Redesigning a Minibinder Against a Bacterial Succinyltransferase

The binder covers a mostly helical surface near the start of the target chain, where aromatic and aliphatic side chains form a greasy face edged by positive charge. The target is the hexapeptide repeat protein of a succinyl-transferase from Alicyclobacillus hesperidum, and the binder is a 73-residue minibinder. Structures and outcomes alike are computed, not measured: each effect is judged by comparing how a structure prediction model rates the interfaces, and whether any design really binds is unknown.

Target sequence: MGLRVRYYFESILSWVIITYLKKKGATIGEGVRFRGFPRLRLTDFPLLTIGEGTEIDEDVLIWQGGQSPIHIGRNCYIGIGTIINSSAGMMLEIGDNTLVGAYCVVQNNNHGINRGKLIRLQDNVGKPLVIGRDCWLGAHVCVLGGASIGDGAVVGAQSLVNRPVEPFTVVGGVPARVLKLRG

Starting design: DEIKQIIEQLKKMLLEAQKNGDEELARVLVALLVILYKADDDDDDDDDDDDDEFSEDDFKFLKRLIEFIEKLR

The target's greasy face includes V5, Y8, F9, I12, L13, W15, V16 and Y20 on its helices, with F37 on a nearby loop. R4 and R6 supply positive charge. In the starting design, helix 2 of the binder lays V28, L32 and I35 on the greasy face. Helix 3 adds F61, L62, L65, F68, I69 and L72, while the binder's D58 forms a salt bridge with the target's R6. An acidic loop joins the two helices. Each mutant below is built from the working design, meaning the best one so far, and is compared with it.

1. The first mutant carries the substitutions I35V on helix 2, and D50E and F54I on the loop. Under this variant, interaction with the target is predicted to be favoured. V35 still packs against the target's Y8 and F9 but loses V5, and I54 keeps V5 but loses F9. Residue 50 has no steady contact before or after. The one gain is the binder's A31, unchanged itself, which now meets the target's I12. These small exchanges do not clearly explain the improvement, and the three substitutions cannot be separated. All three enter the working design.

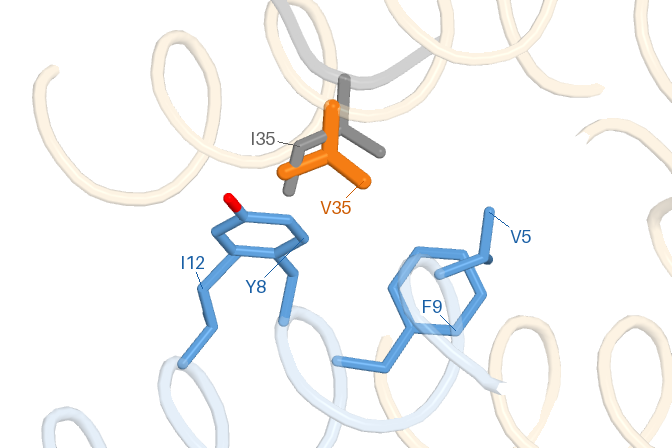
Close-up of I35V, with the old side chain in gray, the new one in orange and the target's V5, Y8, F9 and I12 in blue. Each close-up shows one of several predicted models, with close polar atoms joined by dashes; some don't hold up in repeat predictions, and the text doesn't count them.

2. The next mutant combines D57T, D58P and L72A, all on helix 3. On this prediction, the trio would make binding much weaker. In the working design, D58 pairs with the target's R6, D57 lies lightly against the same arginine, and L72 packs on the target's Y20. The model finds no dependable placement for the mutant, so there are no new contacts to compare. A likely contributor is the loss of negative charge facing R6, though the smaller side chain at 72 may share the blame. The working design stands.

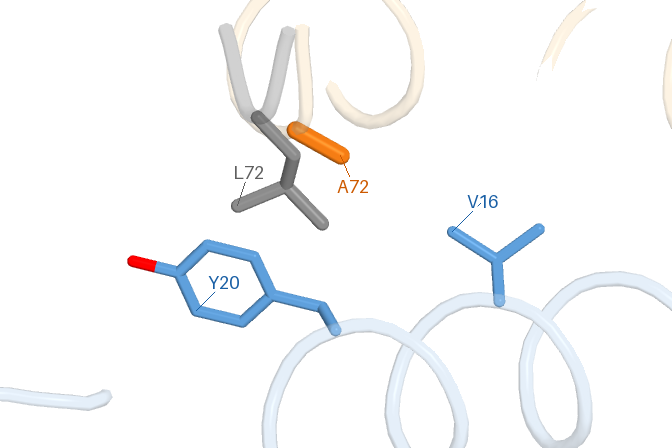
Close-up of L72A laid onto the earlier design's pose, with the target's V16 and Y20.

3. Here L36V on helix 2 joins D58L, F68M and L72V on helix 3. If the four had to be summed up in a word, it would be worse, and by a wide predicted margin. V36 keeps its contact with the target's F9, and V72 keeps Y20 while adding V16, T19 and a backbone hydrogen bond to K23. M68 gives up L13 and F37 but touches Y20. L58 now packs on F9, and the salt bridge to R6 is gone. The whole pose shifts, so no single cause can be isolated, but losing that charge pair is a plausible one. Nothing is carried forward.

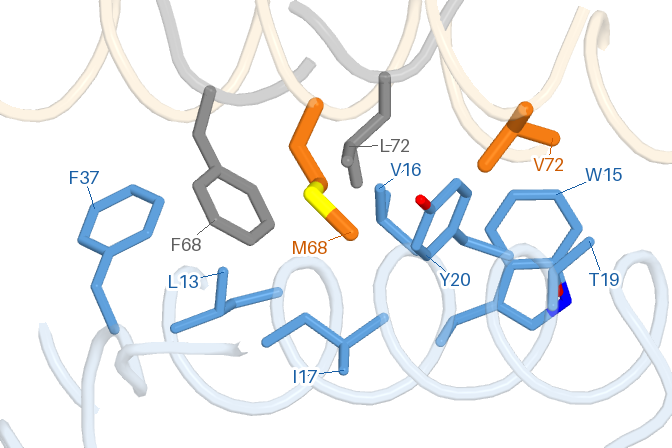
Close-up of F68M and L72V, with the target's L13, W15, V16, I17, T19, Y20 and F37.

4. This mutant has L32Y on helix 2 and D51W on the loop. Under the variant, interaction with the target is predicted to be strongly disfavoured. L32 had packed on the target's F9 and I12, and D51 had formed a salt bridge with its R4. With both replaced, the predicted complex is no longer trustworthy. Tyrosine is bulkier and more polar than leucine, and tryptophan cannot replace an acid's charge, so either change could plausibly do harm. The working design is unchanged.

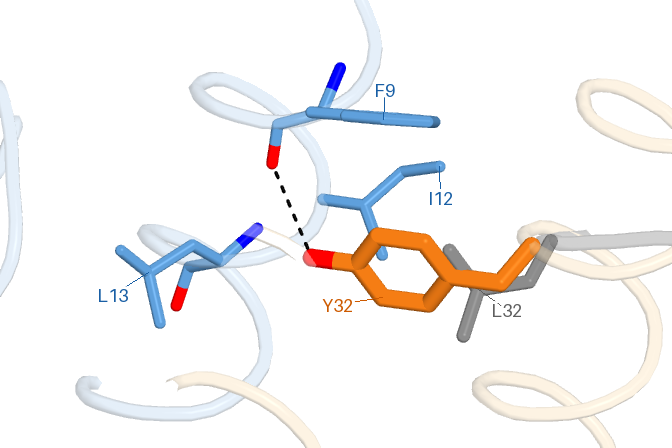
Close-up of L32Y, with the target's F9, I12 and L13.

5. Four substitutions come together: V35M on helix 2, D51F on the loop, and D57E and L65S on helix 3. On this prediction, they would make binding much weaker. V35 had lain on the target's Y8 and F9, D51 had paired with R4, and L65 had packed on F9, L13 and F37. The model does not settle on a reliable pose. The small, polar serine probably suits that greasy contact poorly, and D51F removes a charge, but the mutant does not tell these effects apart. It is set aside.

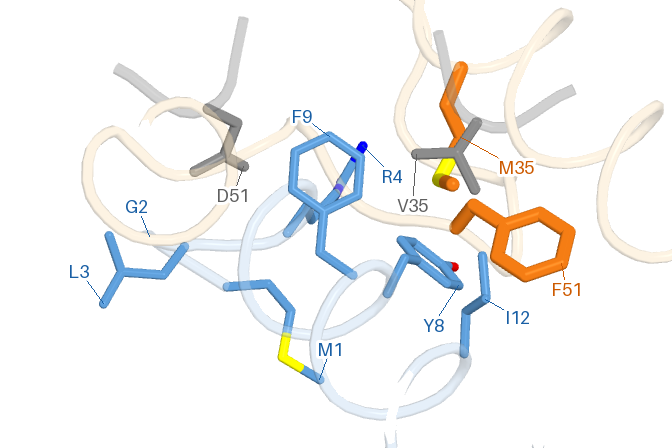
Close-up of V35M and D51F laid onto the earlier design's pose, with the target's M1, G2, L3, R4, Y8, F9 and I12.

6. R64Q and L65W change neighbouring residues of helix 3. If the pair had to be summed up in a word, it would be worse, again by a large predicted margin. R64 had packed on the target's F37, and L65 on F9, L13 and F37. No convincing complex is predicted for the mutant. Tryptophan is greasy but far larger than leucine, so one inference is that it does not fit the space leucine fills. The loss of arginine's charge and length at 64 remains a second suspect. The working design stays as it was.

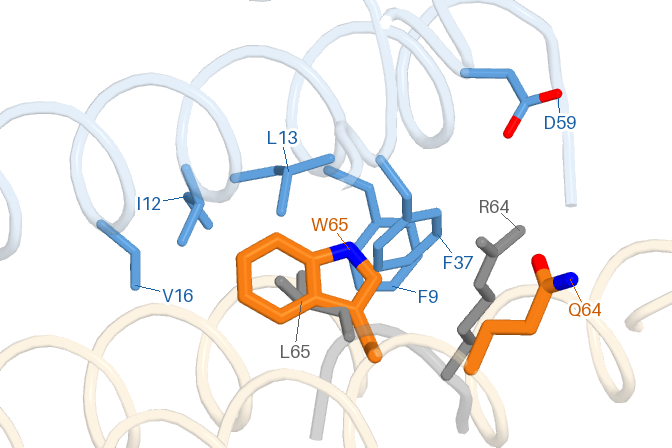
Close-up of L65W and R64Q, with the target's F9, I12, L13, V16, F37 and D59.

7. Now L36E on helix 2 is paired with D57N and R64T on helix 3. Under this variant, interaction with the target is predicted to be strongly disfavoured. L36 had packed on the target's F9, R64 had packed on F37, and D57 had only grazed R6. The model cannot place the mutant with any assurance. A plausible reason is that L36E sets a charged side chain where a greasy one had met an aromatic ring, though the other two changes are not excluded. None is kept.

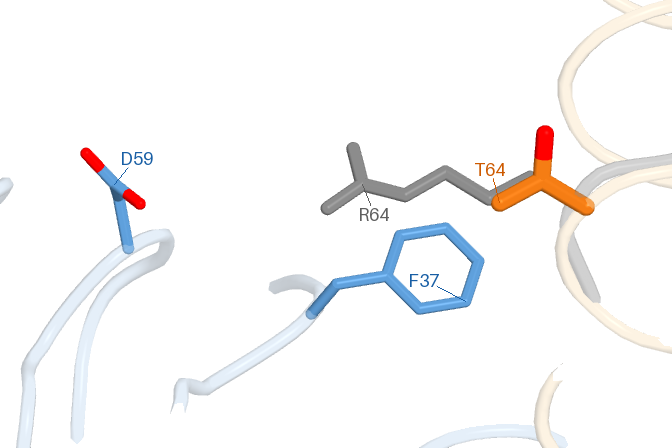
Close-up of R64T, with the target's F37 and D59.

8. Two helix 2 positions change, with L32V and V35W. On this prediction, the pair would make binding much weaker. L32 had covered the target's F9 and I12, and V35 its Y8 and F9. Both new side chains are greasy, yet the predicted pose is unreliable. The likely issue is size: one side chain shrinks while its neighbour on the same face grows greatly. Which matters more is not resolved. The working design is retained.

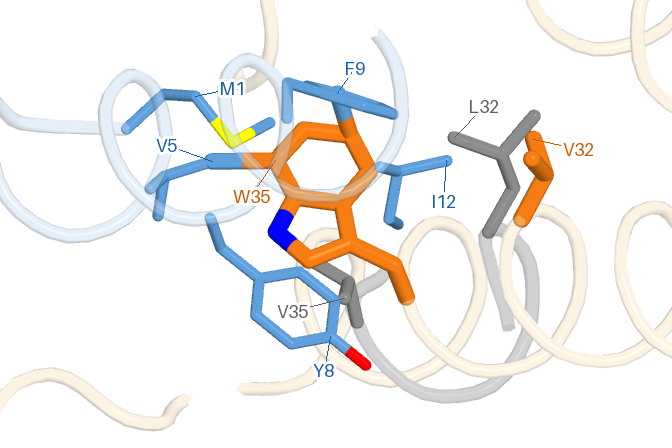
Close-up of V35W and L32V, with the target's M1, V5, Y8, F9 and I12.

9. K38R on helix 2 accompanies D58L, F68M and L72V, a helix 3 trio already seen together. If the set had to be summed up in a word, it would be worse, and the predicted drop is large. K38 had no steady contact with the target, and K38R keeps the positive charge. D58 had its salt bridge with the target's R6, F68 had packed on L13, V16, I17 and F37, and L72 on Y20. This time no firm pose emerges. Loss of the acid facing R6 is again a reasonable suspicion, not a proven cause. The mutant is dropped.

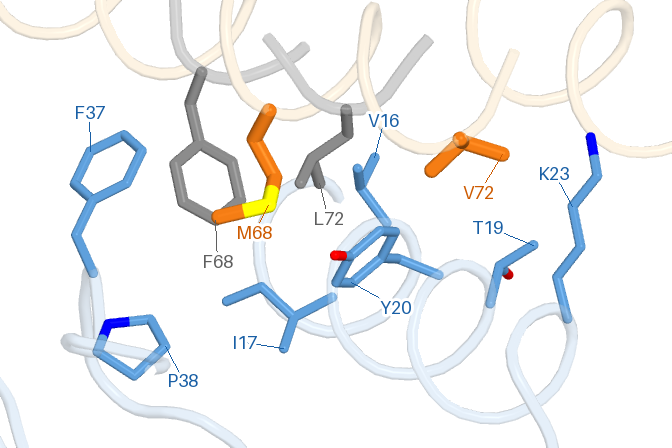
Close-up of F68M and L72V, with the target's V16, I17, T19, Y20, K23, F37 and P38.

10. This mutant pairs D52W on the loop with L72V on helix 3. Under the variant, interaction with the target is predicted to be favoured. D52 had no steady contact, whereas W52 packs on the target's V5 and Y8. V72 keeps the contact with Y20 that L72 had, and the binder's L65 gains I12. The new aromatic contact at 52 probably helps, although L72V arrived with it and may contribute. Both substitutions enter the working design.

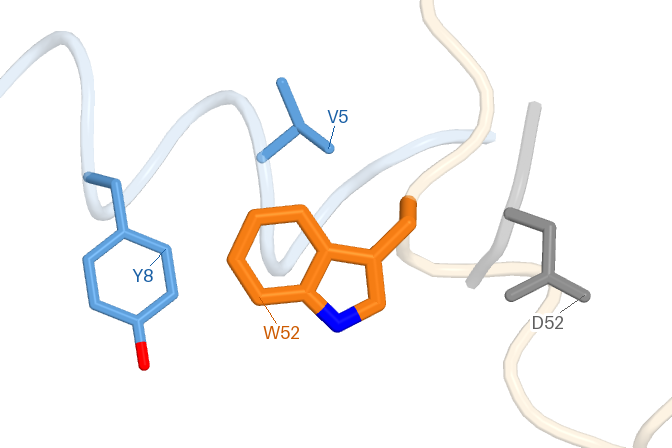
Close-up of D52W, with the target's V5 and Y8.

11. D42N on the loop is combined with D58L on helix 3. On this prediction, the two would make binding much weaker. D42 had no steady contact with the target, while D58 both packed on R6 and formed a salt bridge with it. The mutant has no dependable pose. Since residue 42 had been idle, the likelier cause is D58L, which swaps a negative charge facing an arginine for a neutral, greasy side chain. The working design is unchanged.

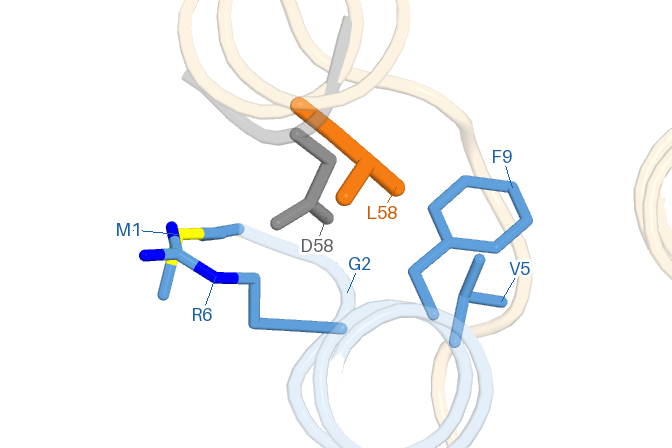
Close-up of D58L, with the target's M1, G2, V5, R6 and F9.

12. Four substitutions are made: L32M on helix 2, E53T on the loop, and R64E and I69R on helix 3. If they had to be summed up in a word, it would be worse, by a large predicted margin. L32 had packed on the target's F9 and I12, R64 on F37 and I69 on V16, while E53 had only skimmed G2 and V5. The predicted arrangement is not credible enough to read new contacts from. I69R, which brings a charge to a greasy contact, is one plausible culprit among several. Nothing is carried forward.

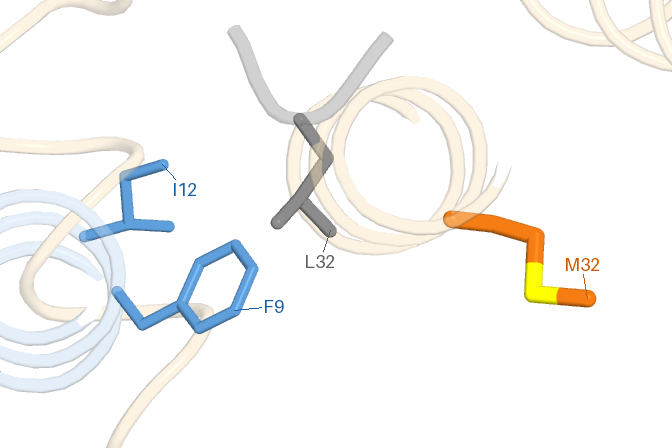
Close-up of L32M laid onto the earlier design's pose, with the target's F9 and I12.

13. L36V on helix 2 joins D58L and K71L on helix 3. Under this variant, interaction with the target is predicted to be strongly disfavoured. V36 still packs on the target's F9, L58 joins it there, and L71 gains Y20, which K71 had not steadily touched. Against that, the salt bridge from D58 to R6 disappears, as does the backbone hydrogen bond from D57 to R6, and V28 and A31 lose contacts with V16 and I12. It seems that added greasy contact does not repay the losses around R6. The working design stands.

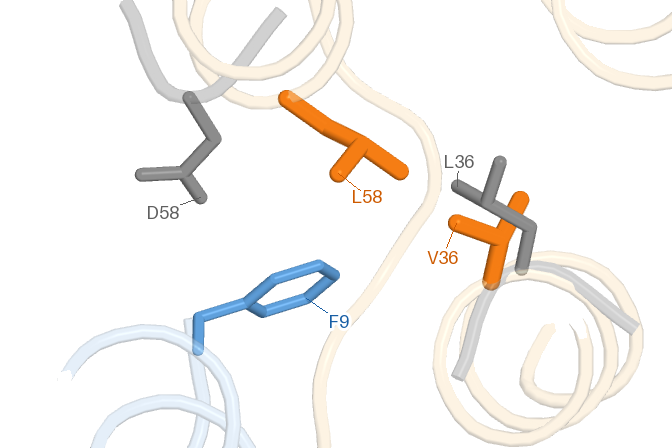
Close-up of D58L and L36V, with the old binder laid onto the new pose and the target's F9.

14. A31I on helix 2, E53K on the loop, and F68M and K71L on helix 3 are made together. On this prediction, they would make binding stronger. L71 now packs on the target's Y20. M68 keeps L13 and meets F37 but gives up V16 and I17, while I31 and K53 make only light contact. Elsewhere the binder's L25 gains W15, V28 trades V16 for I12, V35 trades F9 for V5, and W52 loses V5. Greasy contact from L71 is a reasonable partial explanation, but the four are not separated. All enter the working design.

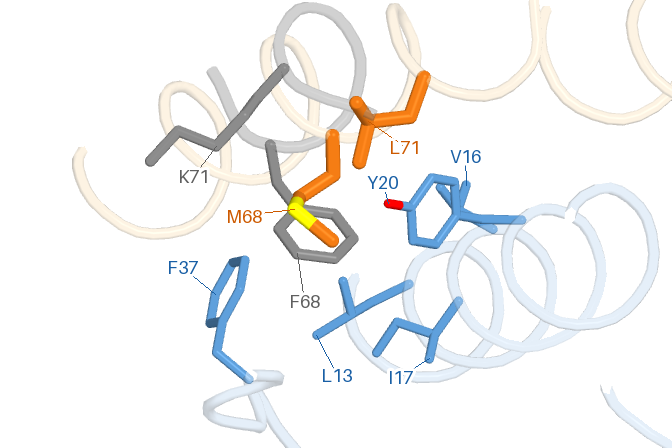
Close-up of F68M and K71L, with the target's L13, V16, I17, Y20 and F37.

15. D48W and D51L both alter the loop. If the pair had to be summed up in a word, it would be worse, a plain predicted loss. Residue 48 has no steady contact before or after. D51 had packed on the target's R4 and made backbone-to-backbone hydrogen bonds with L3, R4 and V5. L51 keeps only the packing on R4, although W52 regains V5. Losing an acid beside an arginine is a likely part of the cause. The working design remains the one from mutant 14, which is the best overall.

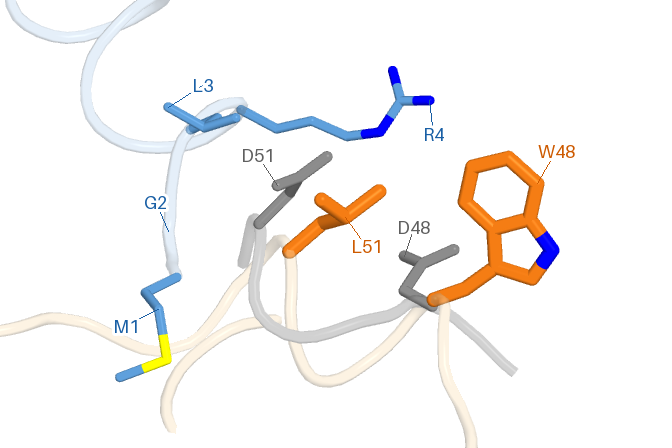
Close-up of D51L and D48W, with the target's M1, G2, L3 and R4.

Final design: DEIKQIIEQLKKMLLEAQKNGDEELARVLVILLVVLYKADDDDDDDDDDEDWKISEDDFKFLKRLIEMIELVR

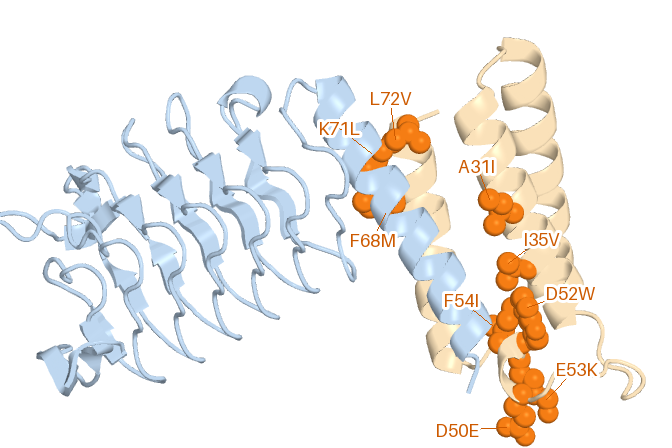
The whole final complex, with the target in pale blue, the binder in pale orange and the side chains that differ from the start as orange spheres.

The final design is predicted to bind much better than the start, through a confidently modelled interface. What the predictions favor is a greasy binder face with acids kept at its charged edge. On helix 2, L25, V28, L32, V35 and L36 meet the target's W15, I12, F9, V5 and Y8. Leucine is the safe choice at 32, since tyrosine, valine and methionine all appear in much weaker mutants, though never alone. Valine serves at 35, where methionine and tryptophan fared badly in company. At 36, glutamate looks a poor choice; valine was tried only beside D58L, so it remains unsettled.

On helix 3, D58 deserves the most protection. Every mutant that replaced it, with leucine or proline, was predicted to be much weaker, and the one pairing D58L with a change at an idle position gives the clearest hint that the acid facing R6 matters. D57 and D51 are best kept too, on less separable evidence. F61 and L62 were never varied, but they cover F9 and its neighbours in the final model. L65 suits its greasy site, where both serine and tryptophan came with large losses. R64 is worth keeping over F37, as glutamine, threonine and glutamate all accompanied failures.

Some positions accept change. Tryptophan at 52, methionine at 68, leucine at 71 and valine at 72 all belong to the best design, even though the last three also appear in failed mutants that carried D58L. A substitution's fate can therefore depend on its companions. Against this target, the predictions advise against trading away acids near R4 and R6, placing charge on the greasy face, or making large changes of size where leucine and valine already fit.